# Pairing a minibinder with a DUF922 strand

An exposed β-strand offers hydrogen bonds to almost any backbone that lies alongside it, so specificity has to come from the surrounding side chains. That is the problem posed by this DUF922 domain-containing protein from Hymenobacter, where a strand runs beside a helical surface of mixed hydrophobic and charged residues.

Target sequence: MRITWPEILLIALCATGPAAAQQVKLPAGAIRWSANRPLTVADFKGRPKTSDGHAALTSANINTGATCHANVFSGTAQASFDPATSWVRDPARMTPALLRHEQLHFDIAEVYARRLRQQLGALRVACDQLGTTFDRVSQAAYSAWQQAEDAYDRDTNHGLLHERQAQWEAQVQQQLRELAPFAEKDA

Starting 64-residue minibinder: MVSYKVEREGSLLIIRFYDEEGKLLKEIIEDMEDPDDITIHIYSYDHLEEIRELLKEIEKEYLK

All structures and outcomes here are model predictions, with no experimental test behind them.

In the starting complex, binder D36, I38, I40 and I42 pair through their backbones with target A70, C68, A66 and T64, respectively, while binder K26, Y45 and L48 reach the helical surface. Every replacement is in the binder, and each mutant is made from and compared with the best design so far, the template.

## Y43Q

Binder Y43, in the loop after the pairing strand, makes a backbone hydrogen bond to target N61. Its replacement by glutamine is predicted to be beneficial, and this mutant becomes the template. Q43 keeps that bond and adds hydrogen bonds to target N63 and the backbone of target K25. A flexible amide probably reaches these polar partners more easily than a rigid ring.

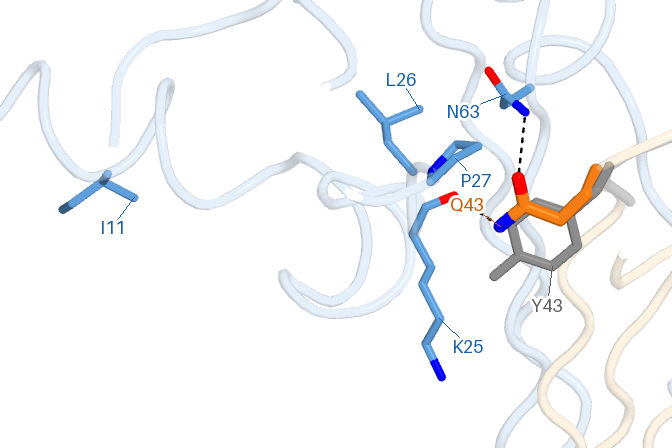
Y43Q near target K25, P27 and N63, with the old side chain gray, the new one orange and target residues blue. These views use one predicted model apiece and draw its polar contacts as dashes; the text counts only contacts that most of the models share.

## E27K and I42V

Binder E27 forms a salt bridge with target K25, and I42 packs against target F134. The double mutant ranks lower and is dropped. K27 finds no steady partner, while V42 keeps its backbone pairing but no longer reaches F134. Either the charge reversal or the lost hydrophobic contact could be responsible.

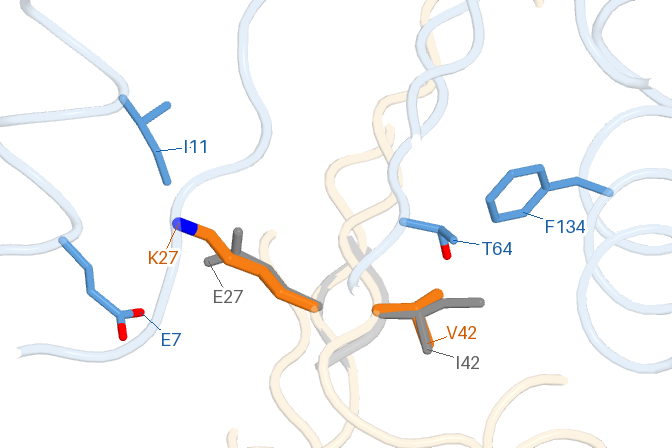
I42V and E27K with target E7, I11, T64 and F134, the old binder overlaid on the new pose.

## T39L and Y45N

Binder T39 rests against target T67. Binder Y45 hydrogen-bonds to target T64 and the I62 backbone, and packs against S138, Q139 and Y142. Replacing both is predicted to be strongly deleterious, so the template stays. The mutant cannot be placed reliably on the target. Losing a ring that bridges strand and helix is a plausible cause, though T39L may contribute.

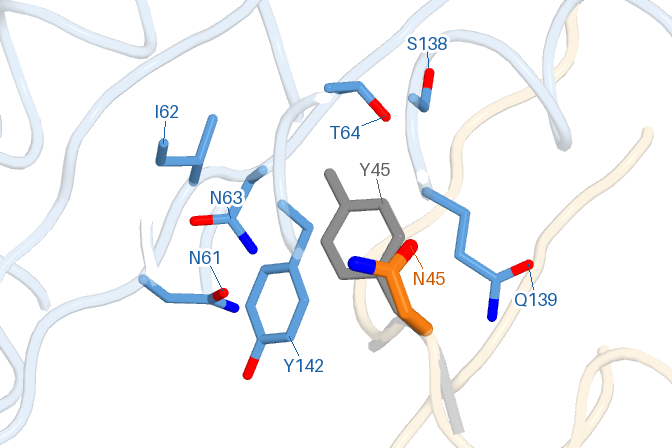
Y45N overlaid on the template's pose, with target I62, T64, S138, Q139 and Y142.

## D37E

Binder D37, on the pairing strand, hydrogen-bonds to target H69. Lengthening it to glutamate is predicted to be neutral and is not kept. E37 retains the bond, packs against H69 and reaches the backbone of target A70. The extra contacts may be offset by the cost of ordering a longer side chain.

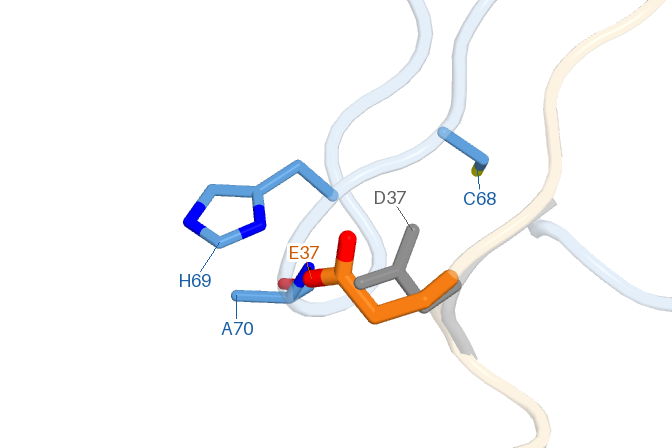
D37E beside target C68, H69 and A70.

## D37K and L48Y

Here binder D37, with its hydrogen bond to target H69, changes together with L48, a helix residue lying against target D135 and Q139. This pair ranks lower than the template and is set aside. The pose shifts: K37 only packs against H69, Y48 keeps Q139 but loses D135, and binder E27 loses its salt bridge. Binder D34 picks up a hydrogen bond to H69, apparently without compensating for these changes.

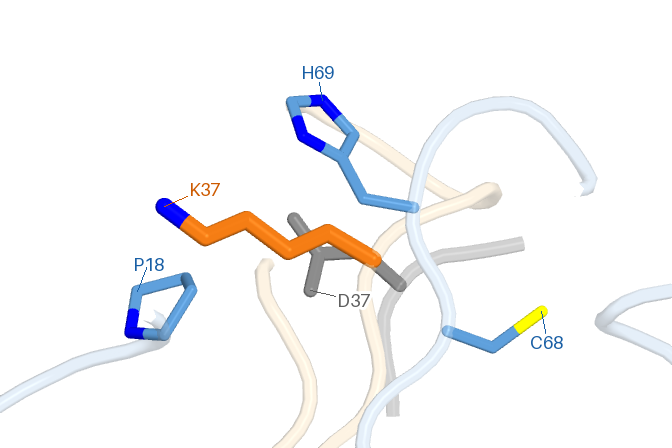
D37K with target P18, C68 and H69, the old binder overlaid on the new pose.

## D36E and I38L

Binder D36 and I38 pair with the backbone of target A70 and C68, and I38 also touches target C127. The ranking is essentially unchanged, as is the template. Both pairings survive, and L38 leans on target L130 instead of C127. Trading one hydrophobic neighbor for another seems to matter little here.

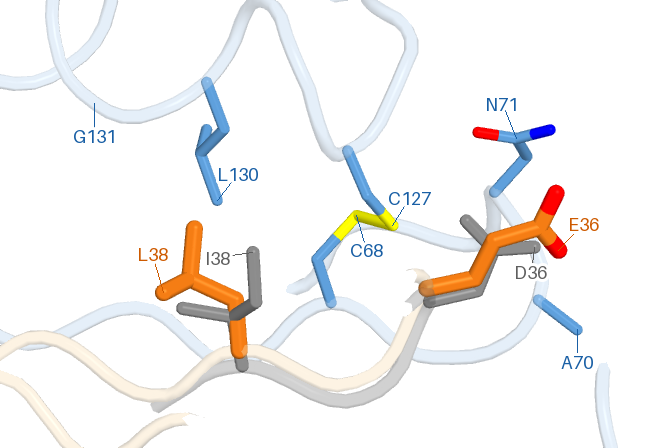
I38L and D36E among target C68, A70, C127 and L130.

## H41T and Y45F

Binder H41 packs against target K25, while Y45 both packs against the target helix and hydrogen-bonds to T64 and I62. These replacements are predicted to be deleterious and are discarded. T41 only grazes target V24, T64 and G65. F45 preserves the ring packing but, lacking a hydroxyl, loses the hydrogen bonds. That may explain the decline, although the smaller residue at 41 and the loss of binder E27's salt bridge are also candidates.

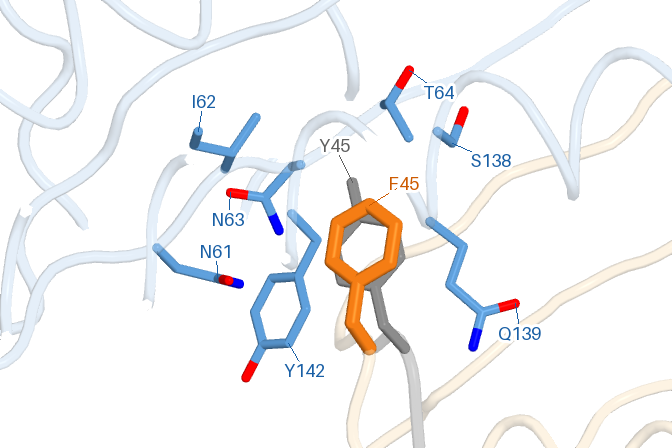
Y45F with target I62, T64, S138, Q139 and Y142.

## D36L and Y45Q

Binder D36 meets target A70 through its backbone, and Y45 spans the target's strand and helix. The mutant ranks far lower and goes no further. L36 gains packing against target A70, N71 and C127, but Q45 retains only the contact with target Y142. The likelier culprit is the missing ring, whose broad surface an amide cannot supply.

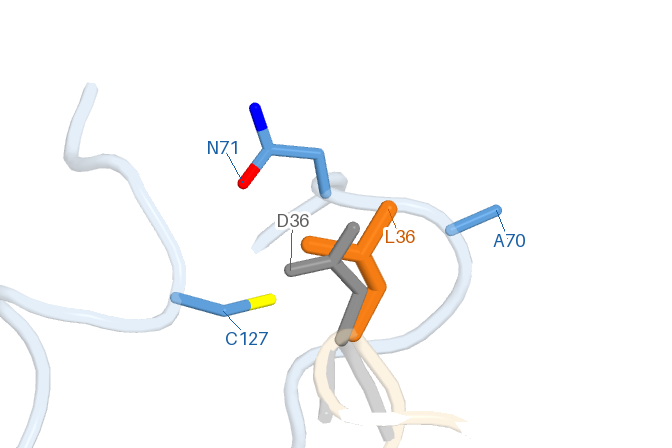
D36L beside target A70, N71 and C127.

## I42F

Binder I42 pairs with target T64 and points its side chain toward F134. On this template, phenylalanine is predicted to be strongly deleterious, and it is not adopted. No dependable pose emerges, so there are no contacts to explain the result or to show whether the ring itself fits.

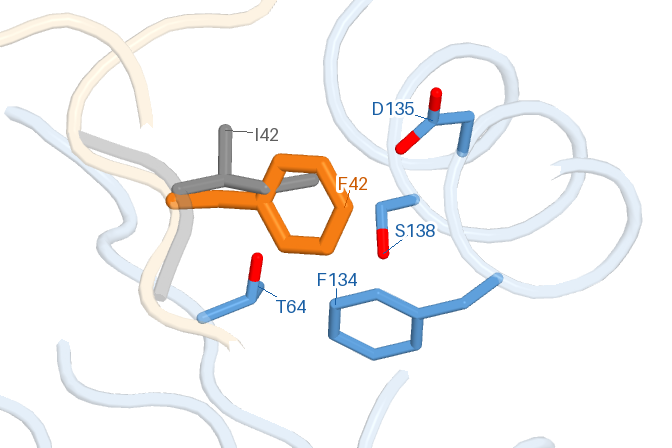
I42F overlaid on the template's pose, with target T64, F134, D135 and S138.

## P35N

Binder P35, in the loop before the pairing strand, just brushes target C127. Asparagine here ranks lower, leaving the template in place. N35 makes no steady contact, but so small a loss explains little. Proline restricts the backbone and may help hold this loop ready for pairing.

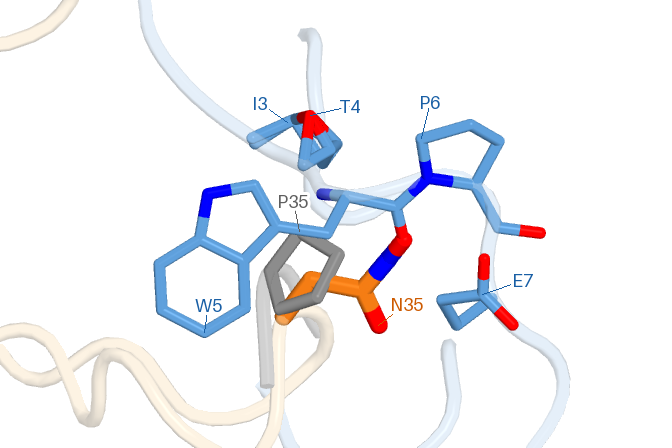
P35N with target I3, W5 and E7, the old binder overlaid on the new pose.

## K26L

Binder K26 reaches from a neighboring strand to form a salt bridge with target D135. The prediction for leucine is strongly deleterious, and the lysine stays. The mutant has no well-defined position on the target. Since leucine cannot complement a carboxylate, this single replacement suggests that the charge pair helps locate the binder.

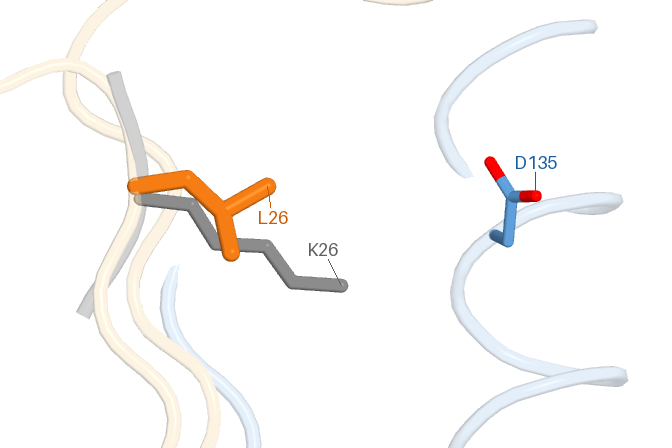
K26L opposite target D135.

## I38L and Y45I

Binder I38 touches target C127, and Y45 lies against target S138, Q139 and Y142 while hydrogen-bonding to the strand. This combination ranks lower and is not retained. The pose shifts, L38 again meets target L130, and I45 keeps Q139 and Y142 but loses S138 and the hydrogen bonds. Because I38L was tolerated alongside D36E, suspicion falls on Y45I: hydrophobic bulk alone seems insufficient.

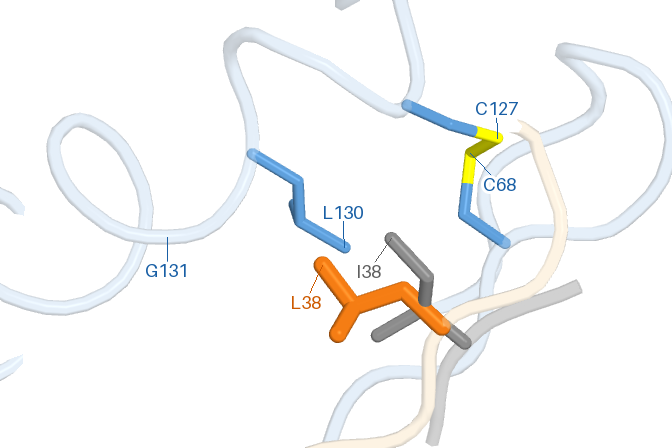
I38L among target C68, C127, L130 and G131.

## Q43N

Binder Q43 hydrogen-bonds to target N61, N63 and the K25 backbone. Shortening it is predicted to be neutral, and the template keeps glutamine. N43 holds on to N61 and N63 but loses K25. The bond to N63, which both amides make and tyrosine lacked, may therefore be the more useful gain.

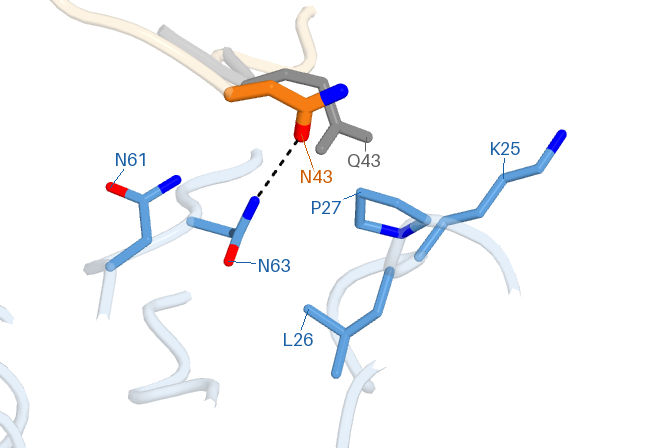
Q43N near target K25, N61 and N63.

## H41Y and L48F

Binder H41 lies against target K25, and L48 against target D135 and Q139. With both replaced, the mutant ranks higher and becomes the template. Y41 only skims target V24, T64 and G65, while F48 keeps both of leucine's partners, perhaps covering them more fully. Binder Y45 trades its hydrogen bond to target I62 for one to S138, and binder R16 no longer sits near the like-charged target K25. Neither replacement can be credited alone.

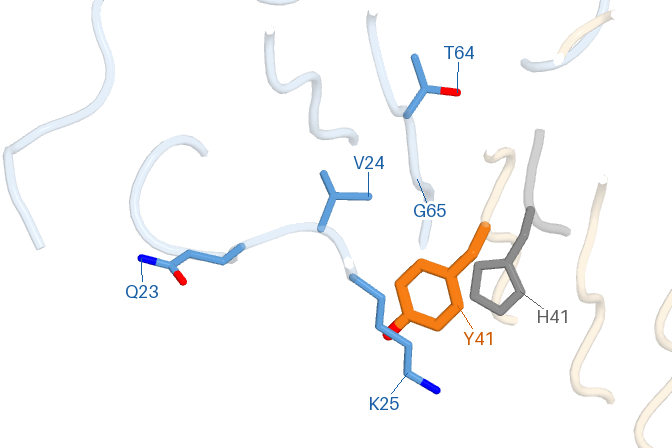
H41Y with target V24, K25, T64 and G65.

## E30Q and D37G

Binder E30 has no steady target contact, whereas D37 hydrogen-bonds to target H69 and packs against it. Together the replacements are predicted to be deleterious, and neither is carried forward. Q30 remains unengaged, G37 hardly reaches the target, and binder D36 loses its backbone pairing with target A70. Glycine, flexible and a poor strand former, probably lets this end of the sheet fray.

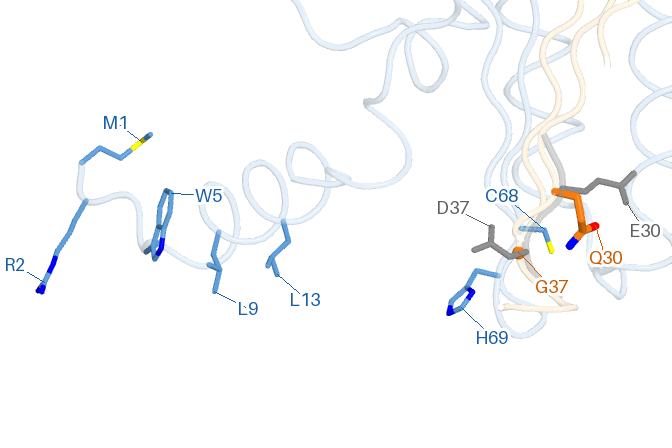
D37G and E30Q with target residues including W5, L9, C68 and H69.

## D37L and I42F

Binder D37 contacts target H69, and I42 packs against target F134. This pair is predicted to be beneficial and gives a new template. In a shifted pose, L37 packs against H69, binder D34 supplies the hydrogen bond to it, and F42 lies against F134 and D135 with its backbone pairing intact. I42F alone ranked far lower on an earlier template, so its effect seems to depend on context. L37, or the Y41 and F48 acquired since, may favor a pose that accommodates the ring.

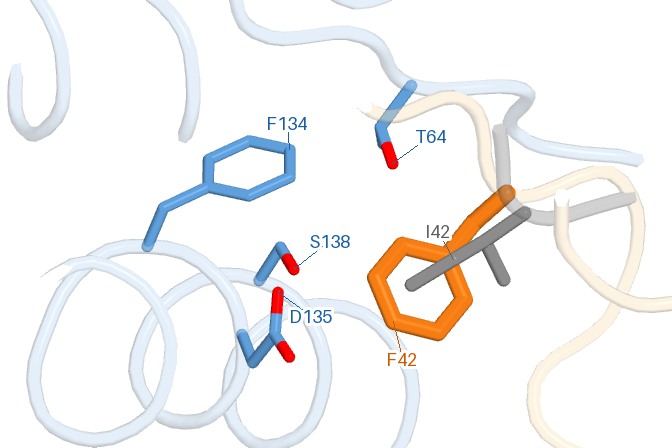
I42F with target T64, F134, D135 and S138.

## K26H and E33K

Binder K26 is salt-bridged to target D135, and the loop residue E33 has no steady partner. The mutant ranks far lower and is dropped. Neither new residue holds a contact, the pose shifts, and binder F48, E49 and R52 lose contacts with target R136 or G131. Histidine is shorter than lysine and mostly uncharged, so the lost salt bridge is the likely cause, consistent with K26L, though E33K may add to it.

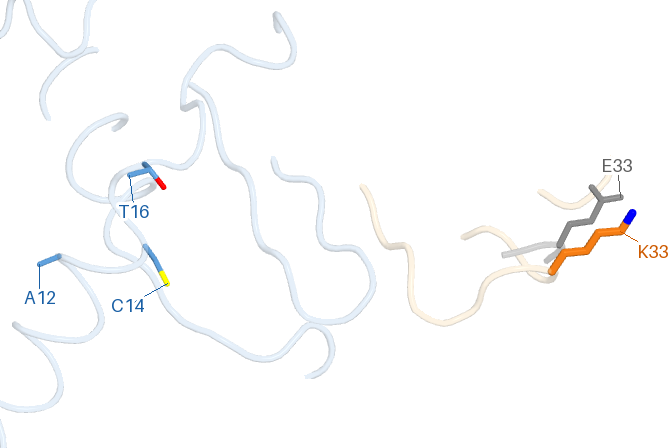
E33K with target A12, C14 and T16.

## P35E and Y45N

Binder P35 now has no steady contact, while Y45 hydrogen-bonds to target T64 and S138 and packs along the helix. A strongly deleterious effect is predicted, and the template stands. E35 finds no partner, N45 touches only target Y142, and the shifted binder loses the pairing between its D36 and target A70. Both replacements may contribute, since each position has fared poorly before.

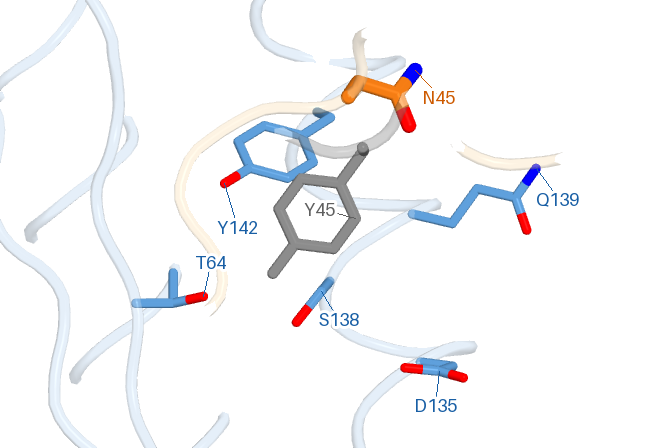
Y45N with target T64, S138, Q139 and Y142.

## What this target asks of a binder

The best design carries D37L, H41Y, I42F, Y43Q and L48F. It ranks far higher than the starting design, and its interface is predicted with confidence.

Final sequence: MVSYKVEREGSLLIIRFYDEEGKLLKEIIEDMEDPDLITIYFQSYDHFEEIRELLKEIEKEYLK

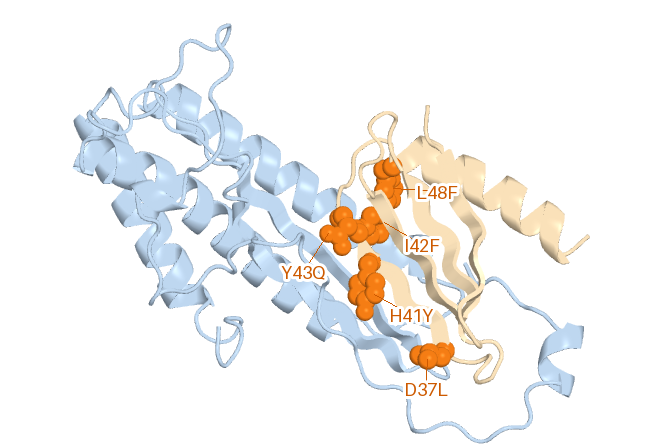
The final complex, with the target pale blue, the binder pale orange and side chains that differ from the start as orange spheres.

The predictions favor unbroken backbone pairing from binder positions 36, 38, 40 and 42, with hydrophobic side chains at the last three facing target L130 and F134. Isoleucine or leucine serves at 38, while phenylalanine at 42 is favored only alongside the other retained replacements.

Around this core, they favor lysine at binder position 26 opposite target D135, an amide at 43 for target N63, and tyrosine at 45, which combines ring packing with hydrogen bonding. Every mutant lacking that tyrosine ranks lower, although each carries a second replacement. In the final model, binder D34 and L37 share target H69, Y41 rests on target G65, and F48, E49 and R52 engage the target helix around R136. Their individual contributions remain unresolved.

The predictions argue against removing binder K26, Y45 or P35. More tentatively, they disfavor glycine or lysine at 37, a smaller side chain at 41 or 42, and reversing the charge at 27 near target K25.